Biochemist: The target is a helix-turn-helix DNA binding domain protein from Caudoviricetes.

Target sequence: MNDPAIEAAYRYRQQQYPNADGLVGVAREALKPVRGVHERWAARYADRYSGGALLIKALLDELAPLLYTSEELES

Starting minibinder: PSAQEVQEAMILDILDKFEAAAEEAKRIIRESGSERSPPFIAFLENVLRRIREAKADPARIVRSSPGFGAPLEEIAADYRDFLQ

The predicted pose of the binder on its target:
């Protein structure tokens, strides 16, 4: 019988790590440091528009395809 | 230094941080001992290659930036803020 709390935990983990099994899970964990740097600075400069902030955001956009799937970038 | 030189320094400093993070990710995977790691090592080697290509020509990124042409004082303030 379904346990709603267990089912919610699985959905939550799958949303955070949708391909967390085996090889994909290891890769996703290994990418966390790189994606963490990207996410931190993207958030820091998201609503700044000075020349240096625009430069940082442009660089982050160039790096994003290396770190995220197309599906992740569209969400 | 010129505005462009400061912008290039910012690009290189950011890329150094990404390079260090990618090298650390590679080290973690190698130390895992998993026989399934070779495709991820190859993936991370490609990420590092792309980062290093960008480091070889930071002026390209600076020239294409929407903020290209911003005054030195603005860029310098942005870089000081980034370093904190």
């Amino acid at each position: 019988m379904n346990d709603p709390a267990i089912e919610a935990a699985y959905r939550y983990r799958q949303q955070q790590y949708p391909n967390a099994d085996g090889l994909v899970g290891v890769a996703r964990e290994a990418l966390k440091p790189v994606r963490g740097v990207h996410e931190r600075w993207a958030a820091r400069y998201a609503d700044r528009y000075s020349g240096g902030a625009l430069l940082i955001k442009a660089l982050l956009d160039e790096l994003a395809p290396l770190l995220y799937t197309s599906e992740e970038l569209e969400s | 230094p010129s505005a462009q030189e400061v912008q290039e320094a910012m690009i290189l400093d950011i890329l150094d941080k990404f390079e260090a993070a990618a090298e650390e990710a590679k080290r973690i995977i190698r130390e895992s001992g998993s026989e399934r790691s070779p495709p991820f090592i190859a993936f991370l080697e490609n990420v590092l290659r792309r980062i290093r290509e960008a480091k070889a020509d930071p002026a390209r990124i600076v020239r294409s930036s929407p903020g290209f042409g911003a005054p030195l004082e603005e860029i310098a303030a942005d870089y000081r803020d980034f370093l904190q």

All structures and changes in binding here are predictions, not measurements. What does Phe43→Val do in the binder?

Structural biologist: Phe43, on helix 2, rests against the target's Leu31. Predicted affinity increases greatly, and this mutant becomes the working design. Valine touches the target's Ala27 and Ala30 as well as Leu31, so a smaller side chain probably lets the helices fit more closely.

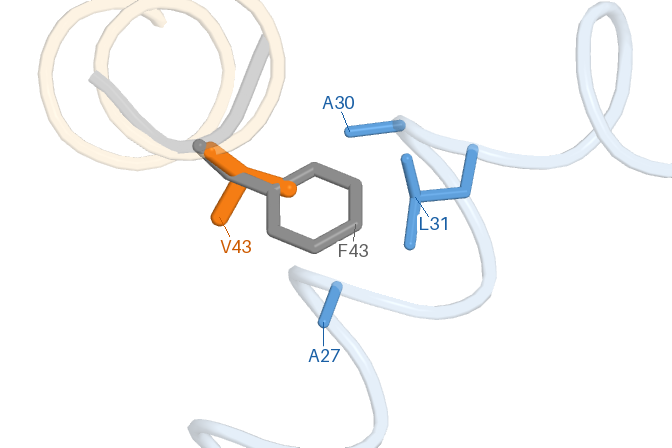
Phe43→Val by target Ala27, Ala30 and Leu31 (blue), with the old binder overlaid on the new pose, the old side chain gray and the new orange. In every panel, a dashed line is a polar contact in that particular model; only those that persist from model to model count as bonds in the text.

Biochemist: What about Ala22→Ile on helix 1?

Structural biologist: Ala22 only grazes the target's Val34. The substitution is computed to be strongly unfavorable. Isoleucine presses against Val34, but binder Ala25 loses target Pro33, suggesting that the bulk pushes the helices apart.

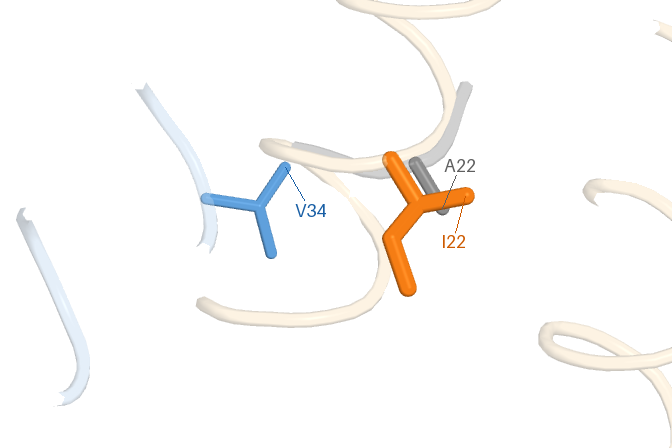
Ala22→Ile by target Val34, with the old binder overlaid on the new pose.

Biochemist: And Leu15→Lys/Arg60→Glu?

Structural biologist: Leu15, on helix 1, lies against the target's Leu59 and Leu63, while Arg60, on helix 3, forms a salt bridge with its Glu62. Predicted affinity decreases sharply, and no reliable bound arrangement emerges. Burying lysine among leucines or facing one glutamate with another could each be responsible.

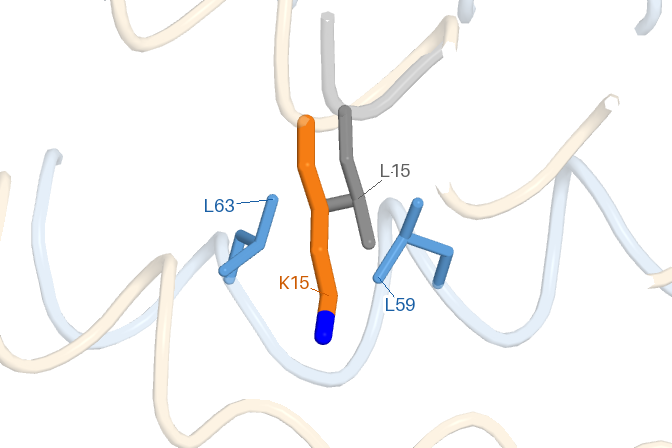
Leu15→Lys by target Leu59 and Leu63.

Biochemist: How does Pro39→Gly/Phe82→Asp fare?

Structural biologist: Pro39, on helix 2, contacts target Tyr17, and Phe82, on helix 4, contacts target Trp41. The pair is computed to be very unfavorable. Gly39 just brushes target Val26. Asp82 hydrogen-bonds to the target's Tyr45 and pairs with its Arg48, but binder Ile75 and Asp81 lose contacts. Lost aromatic packing or glycine's flexibility may outweigh the new bonds.

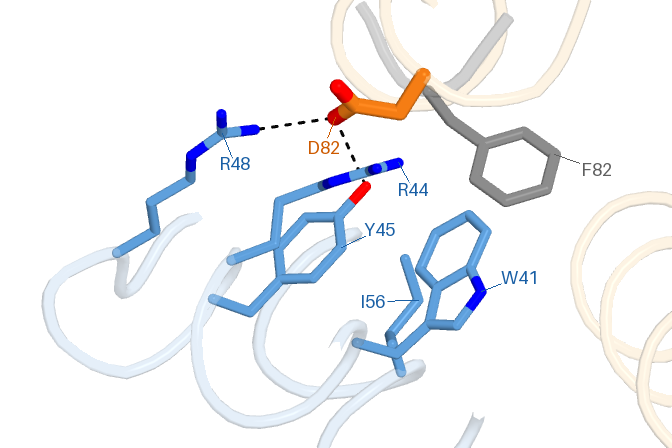
Phe82→Asp by target Trp41, Tyr45 and Arg48.

Biochemist: What happens with Asp81→Lys?

Structural biologist: Asp81, on helix 4, forms salt bridges with the target's Arg44 and Arg48, and its backbone hydrogen-bonds to Arg44. Predicted affinity decreases. Lysine keeps the backbone bond but brings positive charge near Arg48, which probably repels it.

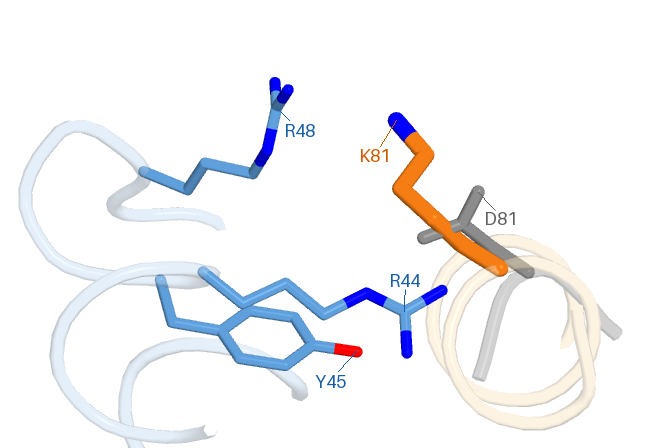
Asp81→Lys by target Arg44, Tyr45 and Arg48.

Biochemist: And Ile61→Met on helix 3?

Structural biologist: Ile61 lightly touches the target's Leu55, Leu59 and Glu62. Predicted affinity is essentially unchanged, so isoleucine stays. Methionine makes fuller contact with Leu59 and Glu62, but binder Asp81 loses its bridge to target Arg48. The gains and losses may cancel.

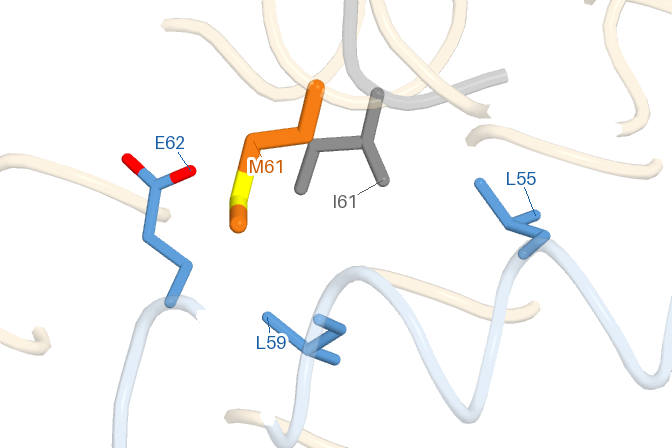
Ile61→Met by target Leu55, Leu59 and Glu62.

Biochemist: What about Ile11→Ala/Val47→Asp?

Structural biologist: Ile11, on helix 1, sits against the target's Leu55 and Leu59, and Val47, on helix 2, against its Leu67. This mutant is computed to be highly unfavorable. Alanine hardly reaches its two leucines, and aspartate lies against target Leu66. Both thinner packing and a charge on a nonpolar surface could contribute.

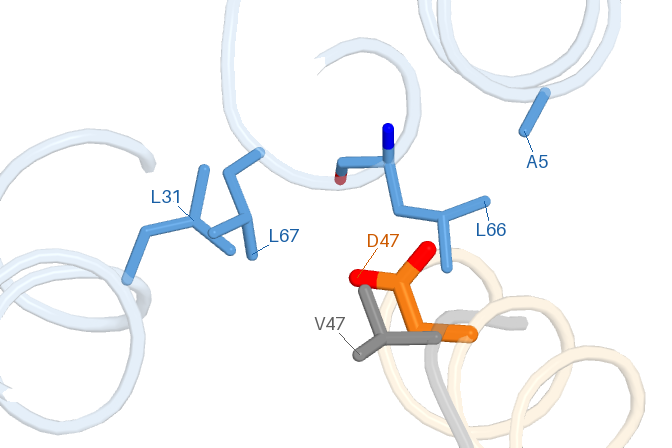
Val47→Asp by target Leu31, Leu66 and Leu67.

Biochemist: And Gly67→Asp/Ile75→Arg?

Structural biologist: Gly67, in a loop, skims the target's Gly51 and Leu54, and Ile75, on helix 4, rests on that same glycine. Predicted affinity decreases steeply. The binder cannot be placed with confidence, so I can only suggest that this close approach leaves little room for larger, charged side chains.

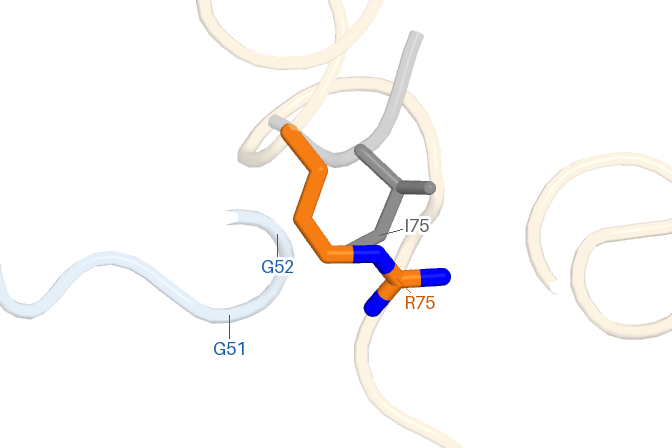
Ile75→Arg by target Gly51 and Gly52.

Biochemist: What does Met10→Tyr do?

Structural biologist: Met10, on helix 1, lies across the target's Gly52 and Ile56. The substitution is computed to be unfavorable. Tyrosine finds no consistent contact, perhaps because its rigid ring cannot follow the surface as flexible methionine does.

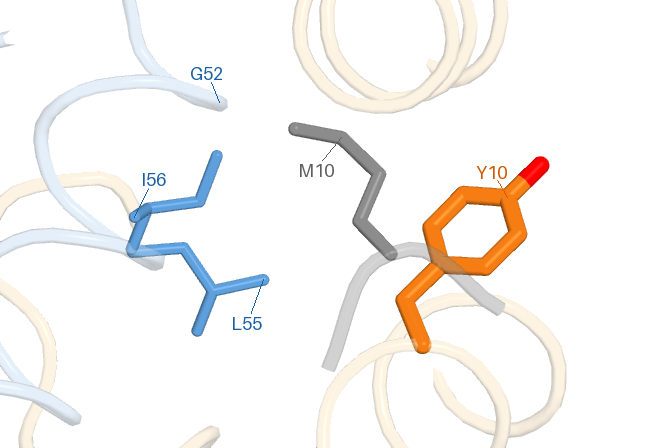
Met10→Tyr by target Gly52, Leu55 and Ile56.

Biochemist: And Lys17→Val/Phe18→Ser, on the same helix?

Structural biologist: Lys17 leans on the target's Trp41, while Phe18 nestles among its Val34, Val37, His38, Leu60 and Leu63. Predicted affinity decreases greatly, with no dependable model of the complex. Emptying that largely hydrophobic pocket is a likely cause, although the two substitutions are not separated.

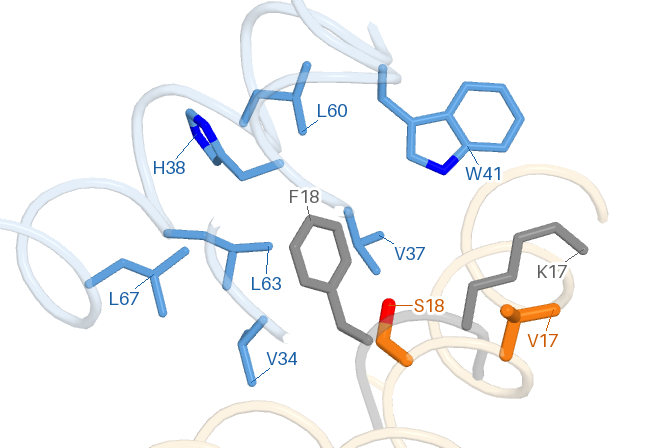
Lys17→Val/Phe18→Ser overlaid on the earlier design's pose, by target Val34, His38, Trp41 and Leu60.

Biochemist: How about Ile11→Val/Ala54→Arg?

Structural biologist: Ile11 touches the target's Leu55 and Leu59, while Ala54, on helix 2, has no lasting target contact. The pair is computed to be favorable and joins the working design. Valine retains both leucines, and Arg54 forms a salt bridge with target Glu62. That bridge may help, but neither substitution can be credited alone.

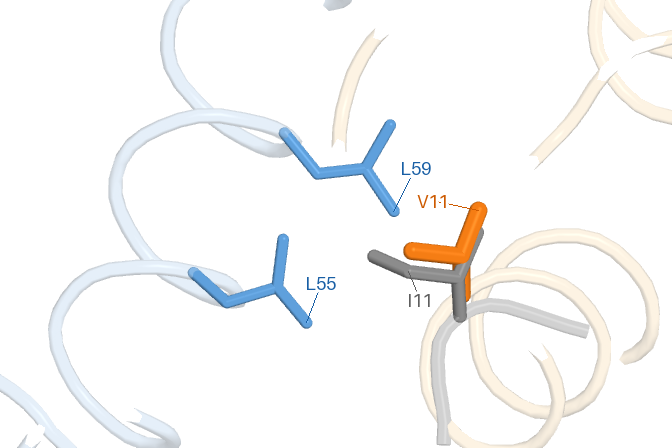
Ile11→Val by target Leu55 and Leu59.

Biochemist: And Ala42→Gly/Asp81→Asn?

Structural biologist: Ala42, on helix 2, has no regular target partner, and Asp81 now holds only its backbone hydrogen bond to target Arg44. Predicted affinity stays about level, and neither substitution is kept. Glycine adds no contact and asparagine preserves the bond, suggesting that negative charge is dispensable here.

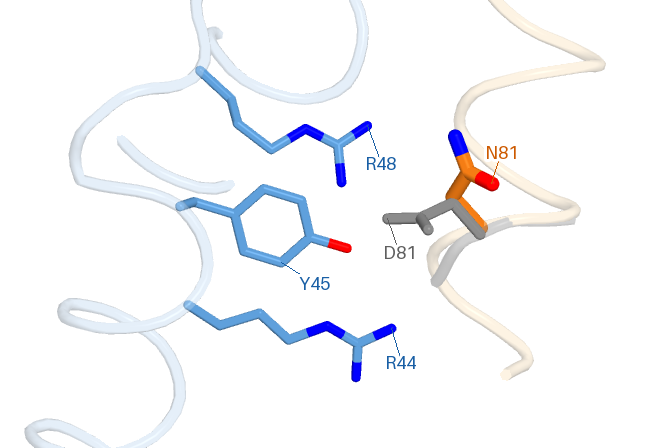
Asp81→Asn by target Arg44, Tyr45 and Arg48.

Biochemist: What happens with Arg50→Val/Asp78→Lys?

Structural biologist: Arg50, on helix 2, touches target Leu66. Asp78, on helix 4, hydrogen-bonds to the target's Ser50 and the backbone of its Gly52. The mutant is computed to be strongly unfavorable. Valine still reaches Leu66, though binder Val47 loses its packing. Lysine forfeits both hydrogen bonds and approaches the target's positive Arg48, plausibly accounting for part of the cost.

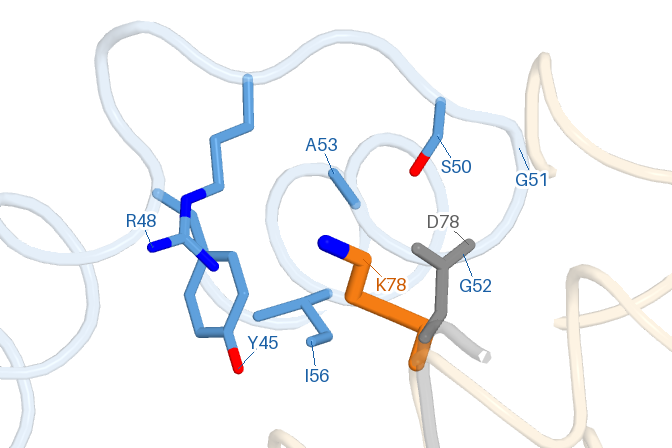
Asp78→Lys by target Tyr45, Arg48, Ser50 and Gly52.

Biochemist: And Ile29→Val on helix 1?

Structural biologist: Ile29 makes no persistent target contact in the working design. The substitution is computed to be neutral and is left out. Valine makes none either, which probably explains the indifference.

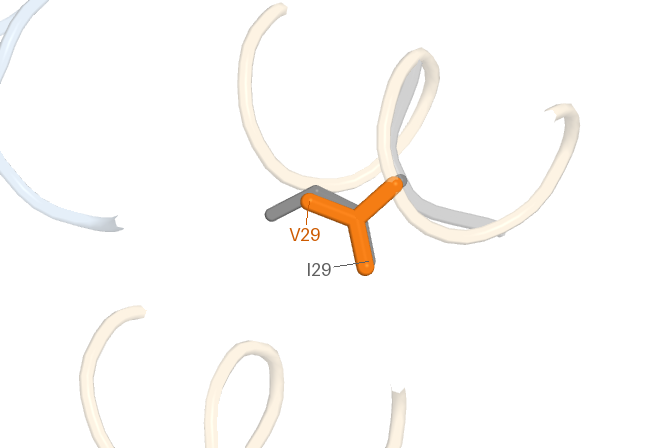
Ile29→Val, with no target residue close enough to draw.

Biochemist: What about Asp81→Glu?

Structural biologist: Asp81 holds target Arg44 through its backbone. Predicted affinity hardly moves, so aspartate remains. Glutamate keeps that bond and adds a salt bridge to target Arg48. Taken with the lysine and asparagine mutants, this suggests that avoiding positive charge matters more than making a bridge.

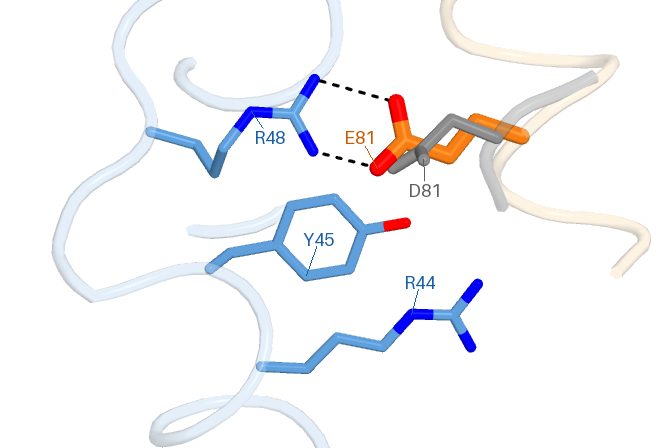
Asp81→Glu by target Arg44, Tyr45 and Arg48.

Biochemist: And Ala42→Thr?

Structural biologist: Ala42 still lacks a stable target contact. There is no appreciable change in predicted affinity, and alanine stays. Threonine also fails to engage the target, so this position seems tolerant of small residues.

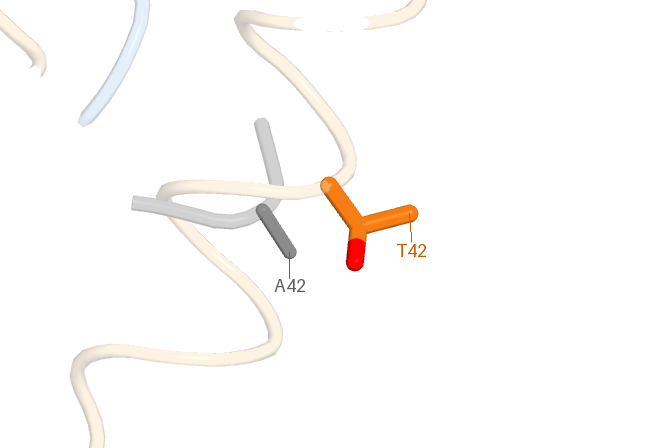
Ala42→Thr, with no target residue near enough to show.

Biochemist: How does Ile14→Leu/Phe40→Ala fare?

Structural biologist: Ile14, on helix 1, contacts the target's Trp41 and Leu59, and Phe40, on helix 2, covers its Val26, Glu29 and Ala30. Predicted affinity increases, and both substitutions enter the working design. Leu14 keeps its partners and adds target Ile56 and Leu60, while Ala40 merely brushes Val26 and Ala30. Leucine's shape may fit better, or removing the ring may ease crowding; their contributions are not isolated.

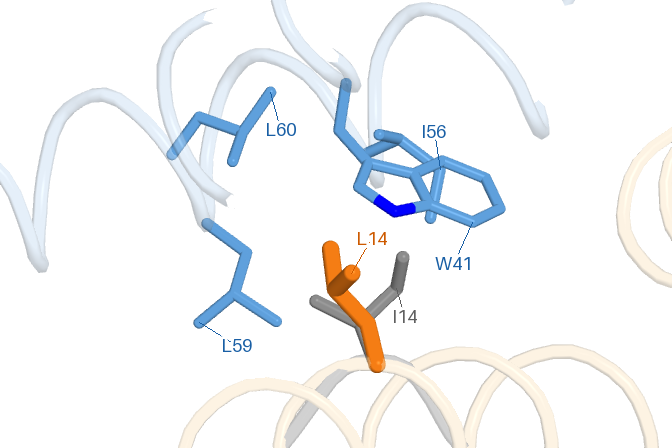
Ile14→Leu by target Trp41, Ile56, Leu59 and Leu60.

Biochemist: Which design ranks highest overall?

Structural biologist: The one carrying Ile11→Val/Ile14→Leu/Phe40→Ala/Phe43→Val/Ala54→Arg. Its predicted affinity is far above the starting design's, and its interface is modelled with confidence.

Its sequence: PSAQEVQEAMVLDLLDKFEAAAEEAKRIIRESGSERSPPAIAVLENVLRRIRERKADPARIVRSSPGFGAPLEEIAADYRDFLQ

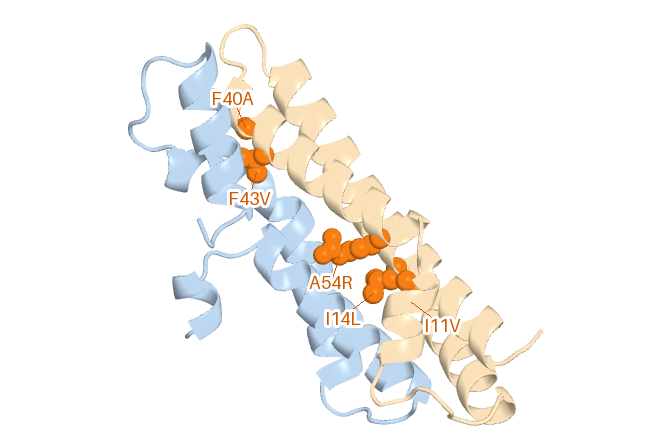
The final complex, with the target pale blue, the binder pale orange and side chains that differ from the start as orange spheres.

Biochemist: So what does this target want from a binder?

Structural biologist: The predictions favor a hydrophobic face on helix 1. Flexible Met10 and aliphatic Val11, Leu14 and Leu15 cover the target's Leu55, Ile56, Leu59, Leu60 and Leu63, while aromatic Phe18 fills the pocket beside its Val34 and His38. They favor compact residues where the helices meet: alanine at binder position 22 and valine at 43.

Around that core, they favor binder Arg54 and Arg60 facing target Glu62, and binder Asp78 hydrogen-bonding to target Ser50 and Gly52, though the support for these, as for much of helix 1, comes from paired substitutions. Binder positions 29, 42 and 61 tolerate the modest changes tried.

The predictions disfavor bulk at binder positions 22 and 43, tyrosine at 10, charges in place of the nonpolar contacts at 15, 47, 75 and 82, and lysine at 78 or 81, near the target's Arg48.